The surface this nanobody covers is a helical face of the flagellar basal-body rod protein FlgC from Oceanibacterium hippocampi. Two stretches far apart in sequence contribute to it, placing a tyrosine and several aliphatic side chains among polar and charged neighbours. All structures and binding outcomes here are computed, and none comes from an experiment.

Target sequence: MNNVYDIARSGMAAATQRLTVSAGNVANINTSAPVERVGDEPDDVYRPRRVEQAPAAGGGVQTSVRLQDPPLIYGPDGTSAAGLRAYPNVDPVREAVDQMVAVSSYKANASVLAAQSKIDETLLDLKS

Starting nanobody: QVQLVESGGGLVQPGGSLRLSCVDSRSSISSSVSNWYRQAPGKERELVAALFSGGITDYADSVKGRFTISRDNAKNTVYLQMRDLKPEDTAVYYCNLINALTGQPGPWGQGTQVTVSS

Co-folded model of the target and the binder:
């Protein structure tokens, strides 16, 4: 039997991971580098991540962290040989919305966990 | 064994302030989601404030603008600063740390009583 506690715990873990990844993307949004040759991807530009979420067997959720696709976006840079500059593919508005959704999911699951913990404590007190 | 200790509660008049503290020697607060819950008599325990490992905070609607969650990594201590306290804030307040990677909550402590009355 999958219990409500494990389902809520997995949802909290997923929400927490989404928030951690989003905070990292936002913290690194200002990295950039000139493109030296057409077709090159500079190594020193932050490649943002995203969390993919799927139902787990037996209930709850499972997550994986993958690179944003595409990881970089490009704009003009007259000082580079290829005329381009690479930036992380981070949309701060989308990150803010994703954070708000993740926080909401976290709160819902935290309420379930808090209620379940009270029930378990009551049962333990009865055993003596 | 309970290794989480809440403190700083007490009796206060409406409009007053208290700062709650939470110390847990079993885990690093910098790698955890720090939560404050409260439980009033006859009510279920509710989430009041959360501080995520990346610095994002969130609050219950009933306490927004009045409560602030914070932490001191050097002291491994989580705080809840409560201002403009109201009688409906009367409750036992619990700190709970959740592993940021797994979602596993730590055990509950005894809590600290906050009473707001004339």
């Amino acid at each position: 039997m999958n219990n409500v506690y494990d389902i809520a715990r997995s949802g909290m873990a997923a929400a927490t991971q989404r928030l951690t990844v989003s905070a990292g993307n936002v913290a690194n949004i200002n990295t950039s580098a000139p493109v030296e040759r057409v077709g090159d991807e500079p190594d020193d530009v932050y490649r943002p991540r995203r969390v993919e979420q799927a139902p787990a067997a037996g209930g709850g959720v499972q997550t994986s962290v993958r690179l944003q696709d595409p990881p970089l976006i490009y704009g003009p840079d007259g000082t580079s040989a290829a005329g381009l500059r690479a930036y992380p593919n981070v949309d701060p508005v989308r990150e803010a919305v994703d954070q708000m959704v993740a926080v909401s999911s976290y709160k819902a699951n935290a309420s379930v966990l808090a209620a379940q913990s009270k029930i378990d404590e009551t049962l333990l007190d009865l055993k003596s | 064994q309970v290794q989480l200790v809440e403190s700083g509660g007490g009796l206060v008049q409406p409009g007053g302030s208290l700062r709650l503290s939470c110390v847990d020697s079993r885990s690093s607060i910098s790698s955890s989601v720090s939560n404050w819950y409260r439980q009033a008599p006859g009510k279920e325990r509710e989430l009041v404030a959360a501080l995520f490992s990346g610095g994002i905070t969130d609050y219950a609607d009933s306490v927004k603008g009045r409560f602030t969650i914070s932490r001191d990594n050097a002291k491994n201590t989580v705080y809840l600063q409560m201002r403009d306290l109201k009688p409906e804030d009367t409750a036992v307040y619990y700190c709970n740390l959740i592993n940021a990677l797994t979602g596993q909550p730590g055990p509950w402590g005894q809590g600290t009583q906050v009473t707001v009355s004339s």

Numbering is sequential along each chain, without an antibody scheme. At the start, binder Val33, Asn35, Leu47 and Phe52 gather around target Tyr106, while CDR3 reaches target Tyr5, Arg9 and Met12. Each step modifies the current lead, initially this starting design, and only improvements are kept.

In terms of predicted binding, p.Ile56Asn/p.Gly106Leu is a setback from the current lead. In CDR2, Ile56 rests against target Leu19 and Gln99, whereas asparagine finds no lasting partner, and the nanobody sits differently. Binder position 106, in CDR3, makes no stable contact as either residue. Lost hydrophobic packing is a plausible cause, though either edit could be responsible.

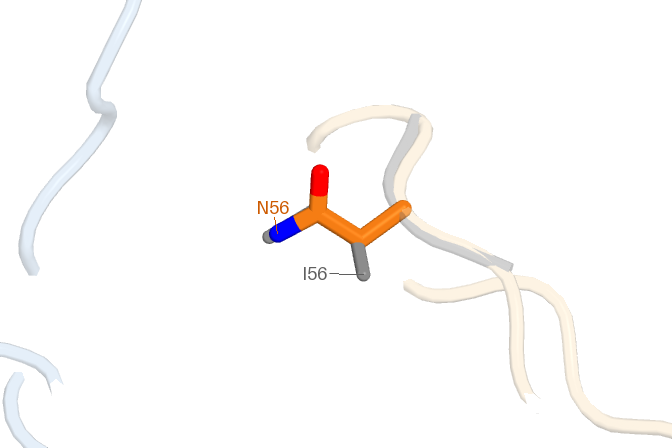
The p.Ile56Asn site, with the old binder laid onto the new pose, the old side chain gray and the new one orange; target residues, otherwise blue, are too distant to be drawn. In every panel, a dashed line is a polar contact in that particular model; the text follows the consensus of the predictions, so the two can differ.

The next edit is p.Ile98Thr, and the modelled hold on the target is tighter. In CDR3, Ile98 lies against target Met12; threonine instead forms a hydrogen bond to target Tyr106, and the backbone of binder Ala100 gains one to target Thr16. Threonine keeps a branched shape while adding a hydroxyl, which probably suits the polar tip of the tyrosine. This variant becomes the current lead.

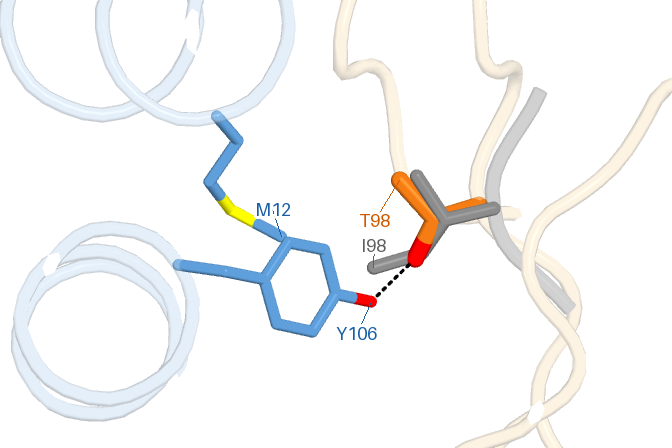
The p.Ile98Thr site with target Met12 and Tyr106.

Relative to the current lead, p.Val33Ile/p.Gly103Glu makes the predicted interaction much weaker. Val33 in CDR1 fits against target Thr16 and Tyr106, and Gly103 in CDR3 skims target Arg9, Met12, Ala13 and Leu113. The variant cannot be placed reliably, so its contacts are unknown. Both edits add bulk where room may be scarce.

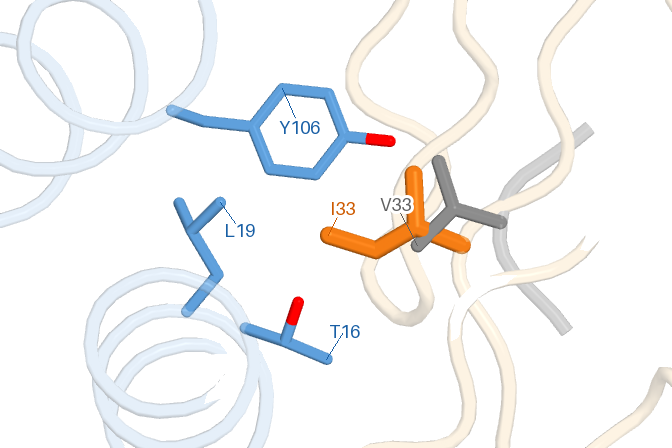
The p.Val33Ile site with target Thr16, Leu19 and Tyr106.

With p.Phe52Leu/p.Gln104Glu, affinity is expected to fall sharply. The ring of Phe52 in CDR2 spans target Leu19, Val103 and Tyr106, while Gln104 in CDR3 hydrogen-bonds to target Tyr5 and lies along Arg9. No convincing complex emerges after the edits. Leucine may cover the hydrophobic patch less well, and any attraction between glutamate and the arginine appears insufficient to rescue the pair.

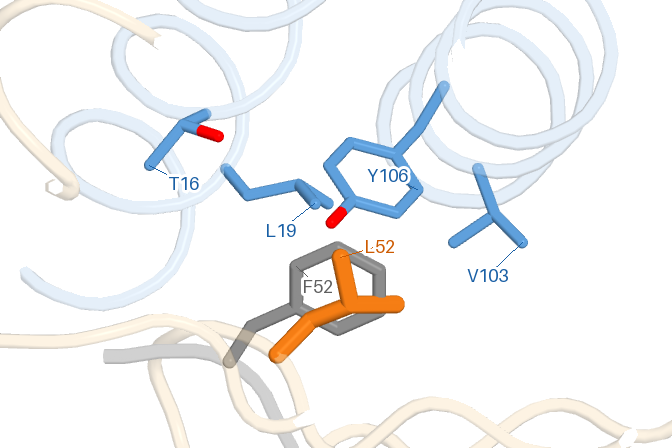
The p.Phe52Leu site with target Thr16, Leu19, Val103 and Tyr106.

In this binder, p.Ile56Thr/p.Ala100Gly greatly reduces computed binding. Ile56 contacts target Gln99 in the lead, and the Ala100 backbone bonds to target Thr16; the variant's position is uncertain. Threonine offers less nonpolar surface, and glycine, although capable of the same backbone bond, may make CDR3 too flexible.

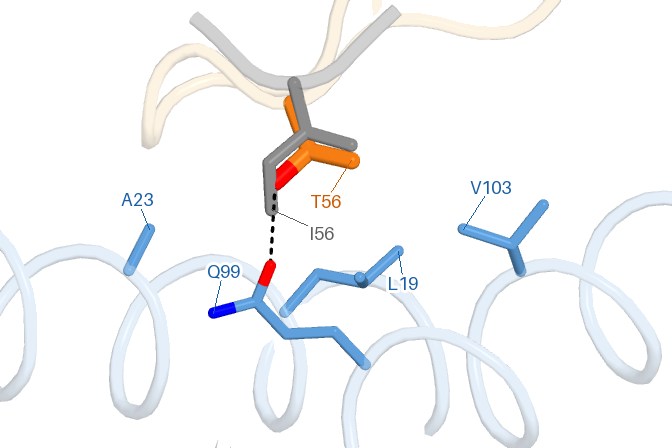
The p.Ile56Thr site with target Leu19, Ala23, Gln99 and Val103.

Grafting p.Phe52Tyr onto the current lead loosens its predicted grip. The new ring still meets target Leu19, Val103 and Tyr106. Elsewhere, binder Asn35 gains packing against target Tyr106, but the bond from binder Ala100 to target Thr16 disappears. The added hydroxyl may sit poorly on this largely nonpolar patch and shift the neighbouring contacts.

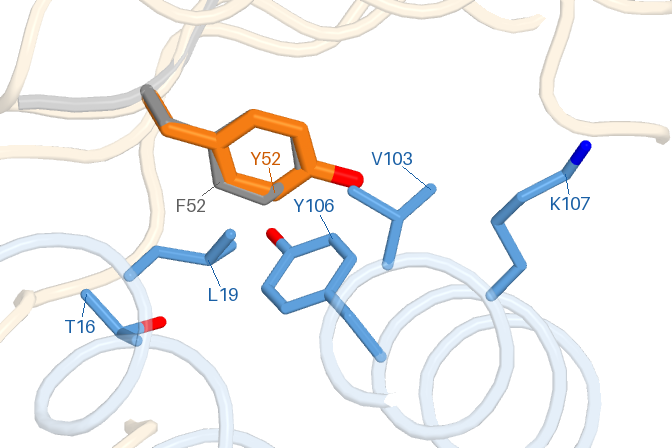
The p.Phe52Tyr site with target Thr16, Leu19, Val103, Tyr106 and Lys107.

For modelled binding, p.Ala100Leu/p.Gly103Asp is a large setback from the current lead. These small CDR3 residues lie close to the target, Ala100 bonding through its backbone to Thr16 and Gly103 grazing the surface around Met12. The variant has no dependable binding geometry. Crowding at either site, or a carboxylate stripped of water, could explain the loss.

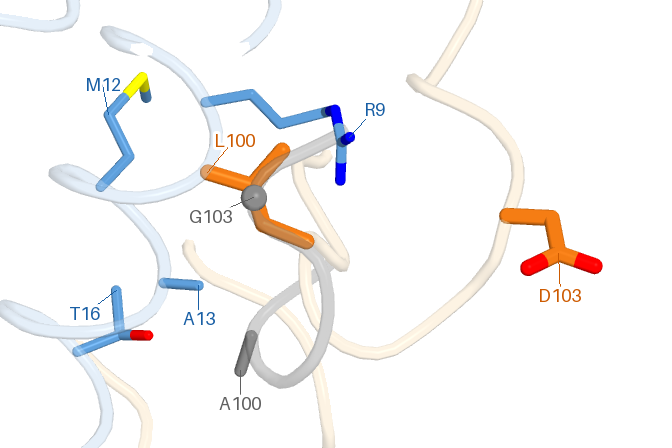
The p.Ala100Leu/p.Gly103Asp variant laid onto the earlier pose, with target Arg9, Met12, Ala13 and Thr16.

The next step is p.Val33Leu/p.Ala100Gln, and the predicted hold is far looser. In the lead, both binder residues engage target Thr16, and Val33 also meets target Tyr106. New contacts cannot be assigned with confidence. Longer side chains may not fit around the threonine, though the two effects cannot be separated.

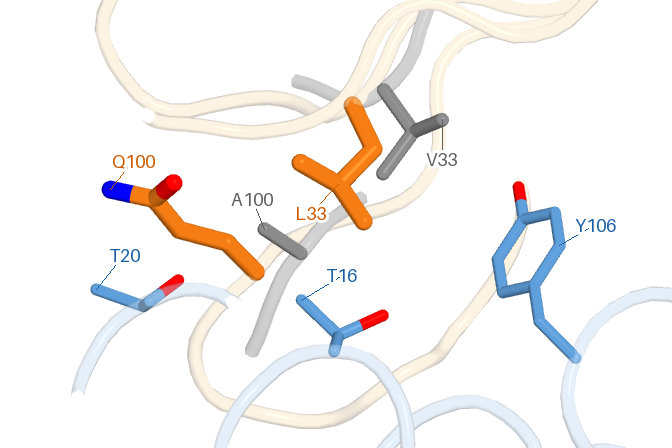
The p.Val33Leu/p.Ala100Gln sites with target Thr16, Thr20 and Tyr106.

Compared with the current lead, p.Asp58Tyr/p.Gln104Ser makes the computed interaction stronger. In CDR2, Tyr58 gives up the aspartate's salt bridge to target Lys107 but still lies against that lysine and Val103. Binder Ser104 loses the hydrogen bond to target Tyr5 and only brushes Arg9. Binder Phe52 also loses its packing with target Val103, and Ala100 its bond to target Thr16.

These losses do not explain a gain. Possibly the tyrosine ring covers the valine and the lysine's hydrocarbon stem more fully, while exposed polar bonds are worth little in competition with water. Neither edit is tested alone, and both pass into the current lead.

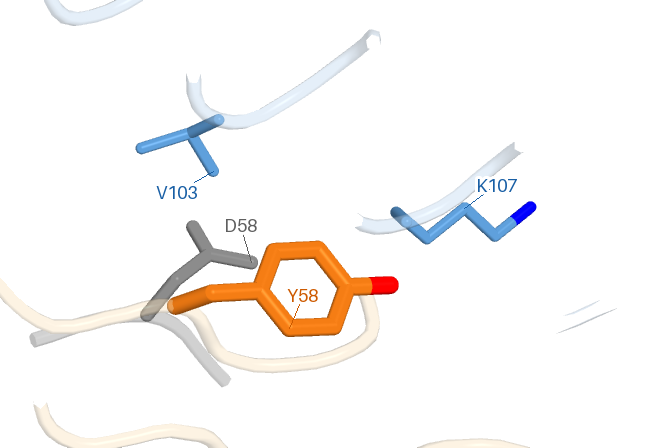
The p.Asp58Tyr site with target Val103 and Lys107.

After p.Ile56Asp, affinity is predicted to drop steeply. Isoleucine leans on target Leu19 and Gln99, and with aspartate the nanobody has no trustworthy placement. This single edit shows that the position matters in its own right, probably because a short, charged side chain is a poor partner for leucine.

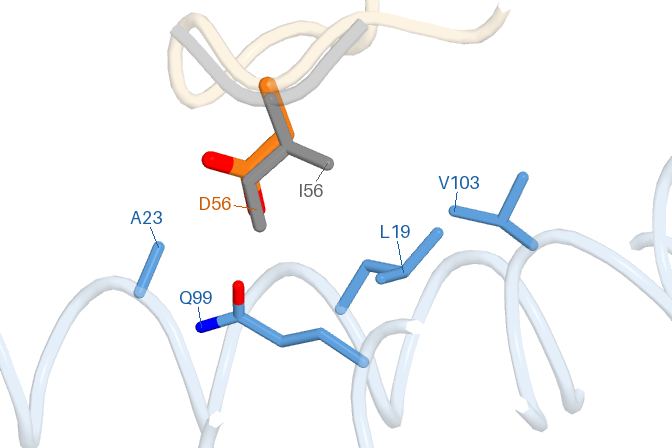
The p.Ile56Asp variant laid onto the earlier pose, with target Leu19, Ala23, Gln99 and Val103.

In this nanobody, p.Thr102Val/p.Gly103His severely reduces predicted binding. In CDR3, Thr102 lightly contacts target Arg9 and Ala13, as does Gly103; how the variant would sit is unresolved. Glutamate, aspartate and histidine at binder position 103 all accompany large losses, suggesting a need for glycine's small size or backbone freedom. Each, however, comes with a second edit.

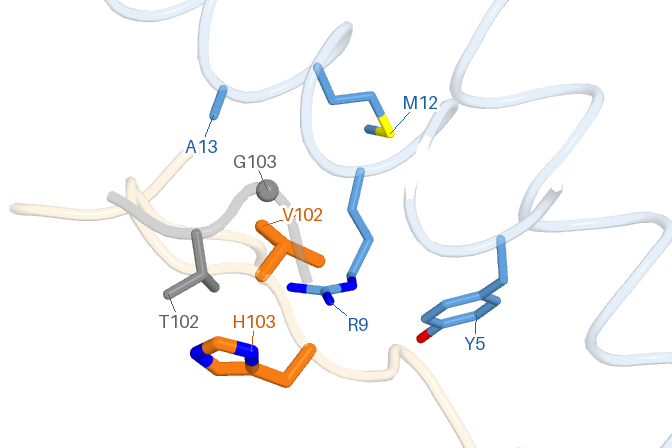
The p.Thr102Val/p.Gly103His variant laid onto the earlier pose, with target Tyr5, Arg9, Met12 and Ala13.

Adding p.Ala50Met/p.Ile56Trp to the current lead greatly loosens its modelled grip. Ala50 in CDR2 just reaches target Tyr106, and Ile56 meets target Leu19 and Gln99. The variant yields no reliable arrangement. Both replacements are hydrophobic but much larger, so either may overfill its site.

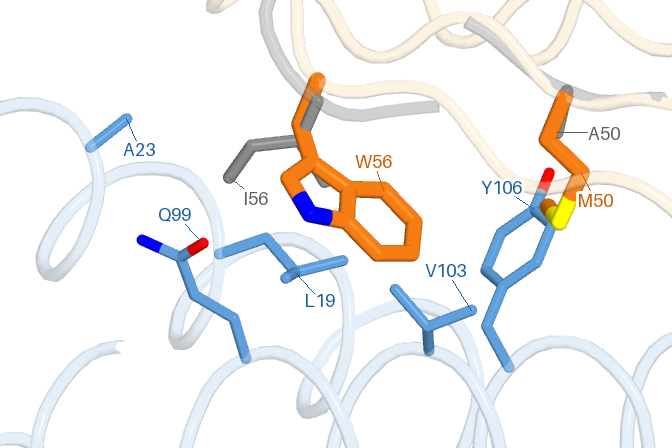
The p.Ala50Met/p.Ile56Trp variant laid onto the earlier pose, with target Leu19, Ala23, Gln99, Val103 and Tyr106.

In terms of computed binding, p.Phe52Leu alone falls far behind the current lead. Phe52 here rests on target Leu19 and Tyr106, and leucine leaves the complex poorly defined. The edit is thus damaging without its earlier partner, p.Gln104Glu. Together with the smaller loss for tyrosine, this suggests that the patch prefers a flat, wholly nonpolar ring.

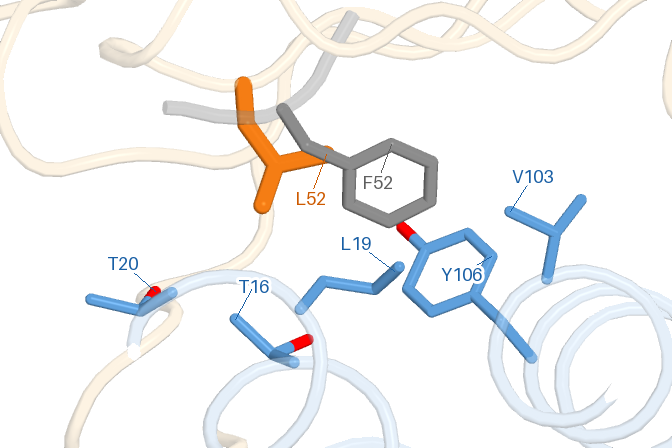
The p.Phe52Leu variant laid onto the earlier pose, with target Thr16, Leu19, Thr20, Val103 and Tyr106.

The next edit is p.Leu101Ile, and the predicted hold is about the same. Either side chain at this CDR3 position makes only glancing contact with target Ala13, so moving the branch point probably changes little. The lead keeps leucine.

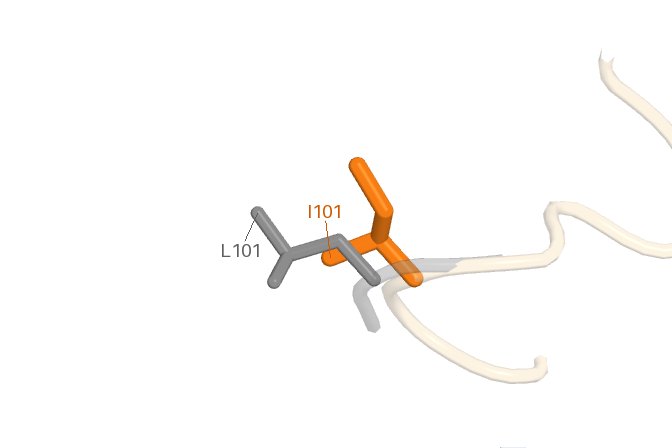
The p.Leu101Ile site, with no target residue near enough to be drawn.

Relative to the current lead, p.Ser34Leu/p.Ser53Ile makes the modelled interaction stronger. Position 34 in CDR1 has no persistent target contact before or after. In CDR2, Ser53 hydrogen-bonds to target Thr20, which isoleucine merely grazes. The contacts do not account for the improvement, although either edit might help settle the binding loops. Both are kept.

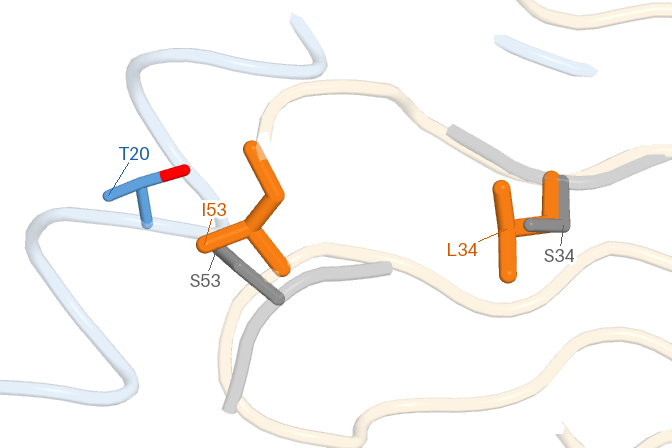
The p.Ser34Leu/p.Ser53Ile sites with target Thr20.

The best design overall carries p.Ser34Leu/p.Ser53Ile/p.Asp58Tyr/p.Ile98Thr/p.Gln104Ser. Its predicted binding is far better than that of the starting nanobody, and its interface is modelled with moderate confidence.

Final nanobody: QVQLVESGGGLVQPGGSLRLSCVDSRSSISSSVLNWYRQAPGKERELVAALFIGGITYYADSVKGRFTISRDNAKNTVYLQMRDLKPEDTAVYYCNLTNALTGSPGPWGQGTQVTVSS

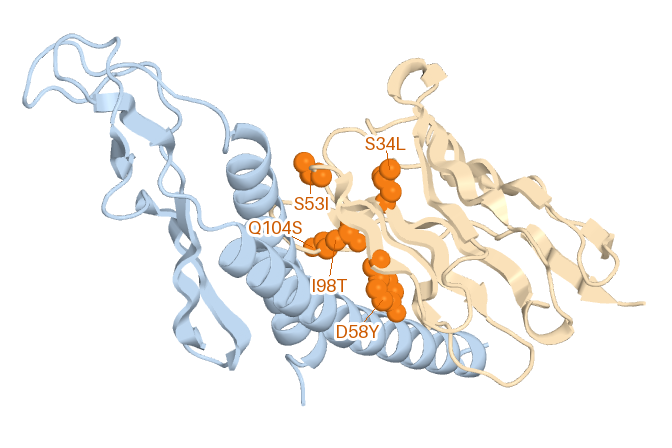
The final complex, with the target pale blue, the binder pale orange and the side chains that differ from the start as orange spheres.

The predictions favor a binder that surrounds target Tyr106, with packing from Val33, Leu47 and Phe52 and hydrogen bonds from Asn35 and Thr98. Single edits give the clearest preferences: phenylalanine over leucine or tyrosine at binder position 52, a small hydroxyl-bearing threonine at 98, and nonpolar isoleucine over aspartate at 56, facing target Leu19 and Gln99. Paired edits support an aromatic Tyr58 against target Val103 and Lys107 together with a small Ser104, and aliphatic Leu34 together with Ile53. CDR3 completes the interface, with Thr102 and Ser104 at target Arg9 and Pro105 at target Tyr5.

The predictions also disfavor polar or oversized replacements for binder Ile56, enlargement of Val33 or Ala50, and replacement of Ala100 or Gly103, although most of that evidence comes from paired edits. On this helical face, a close fit appears to matter more than keeping every salt bridge or hydrogen bond.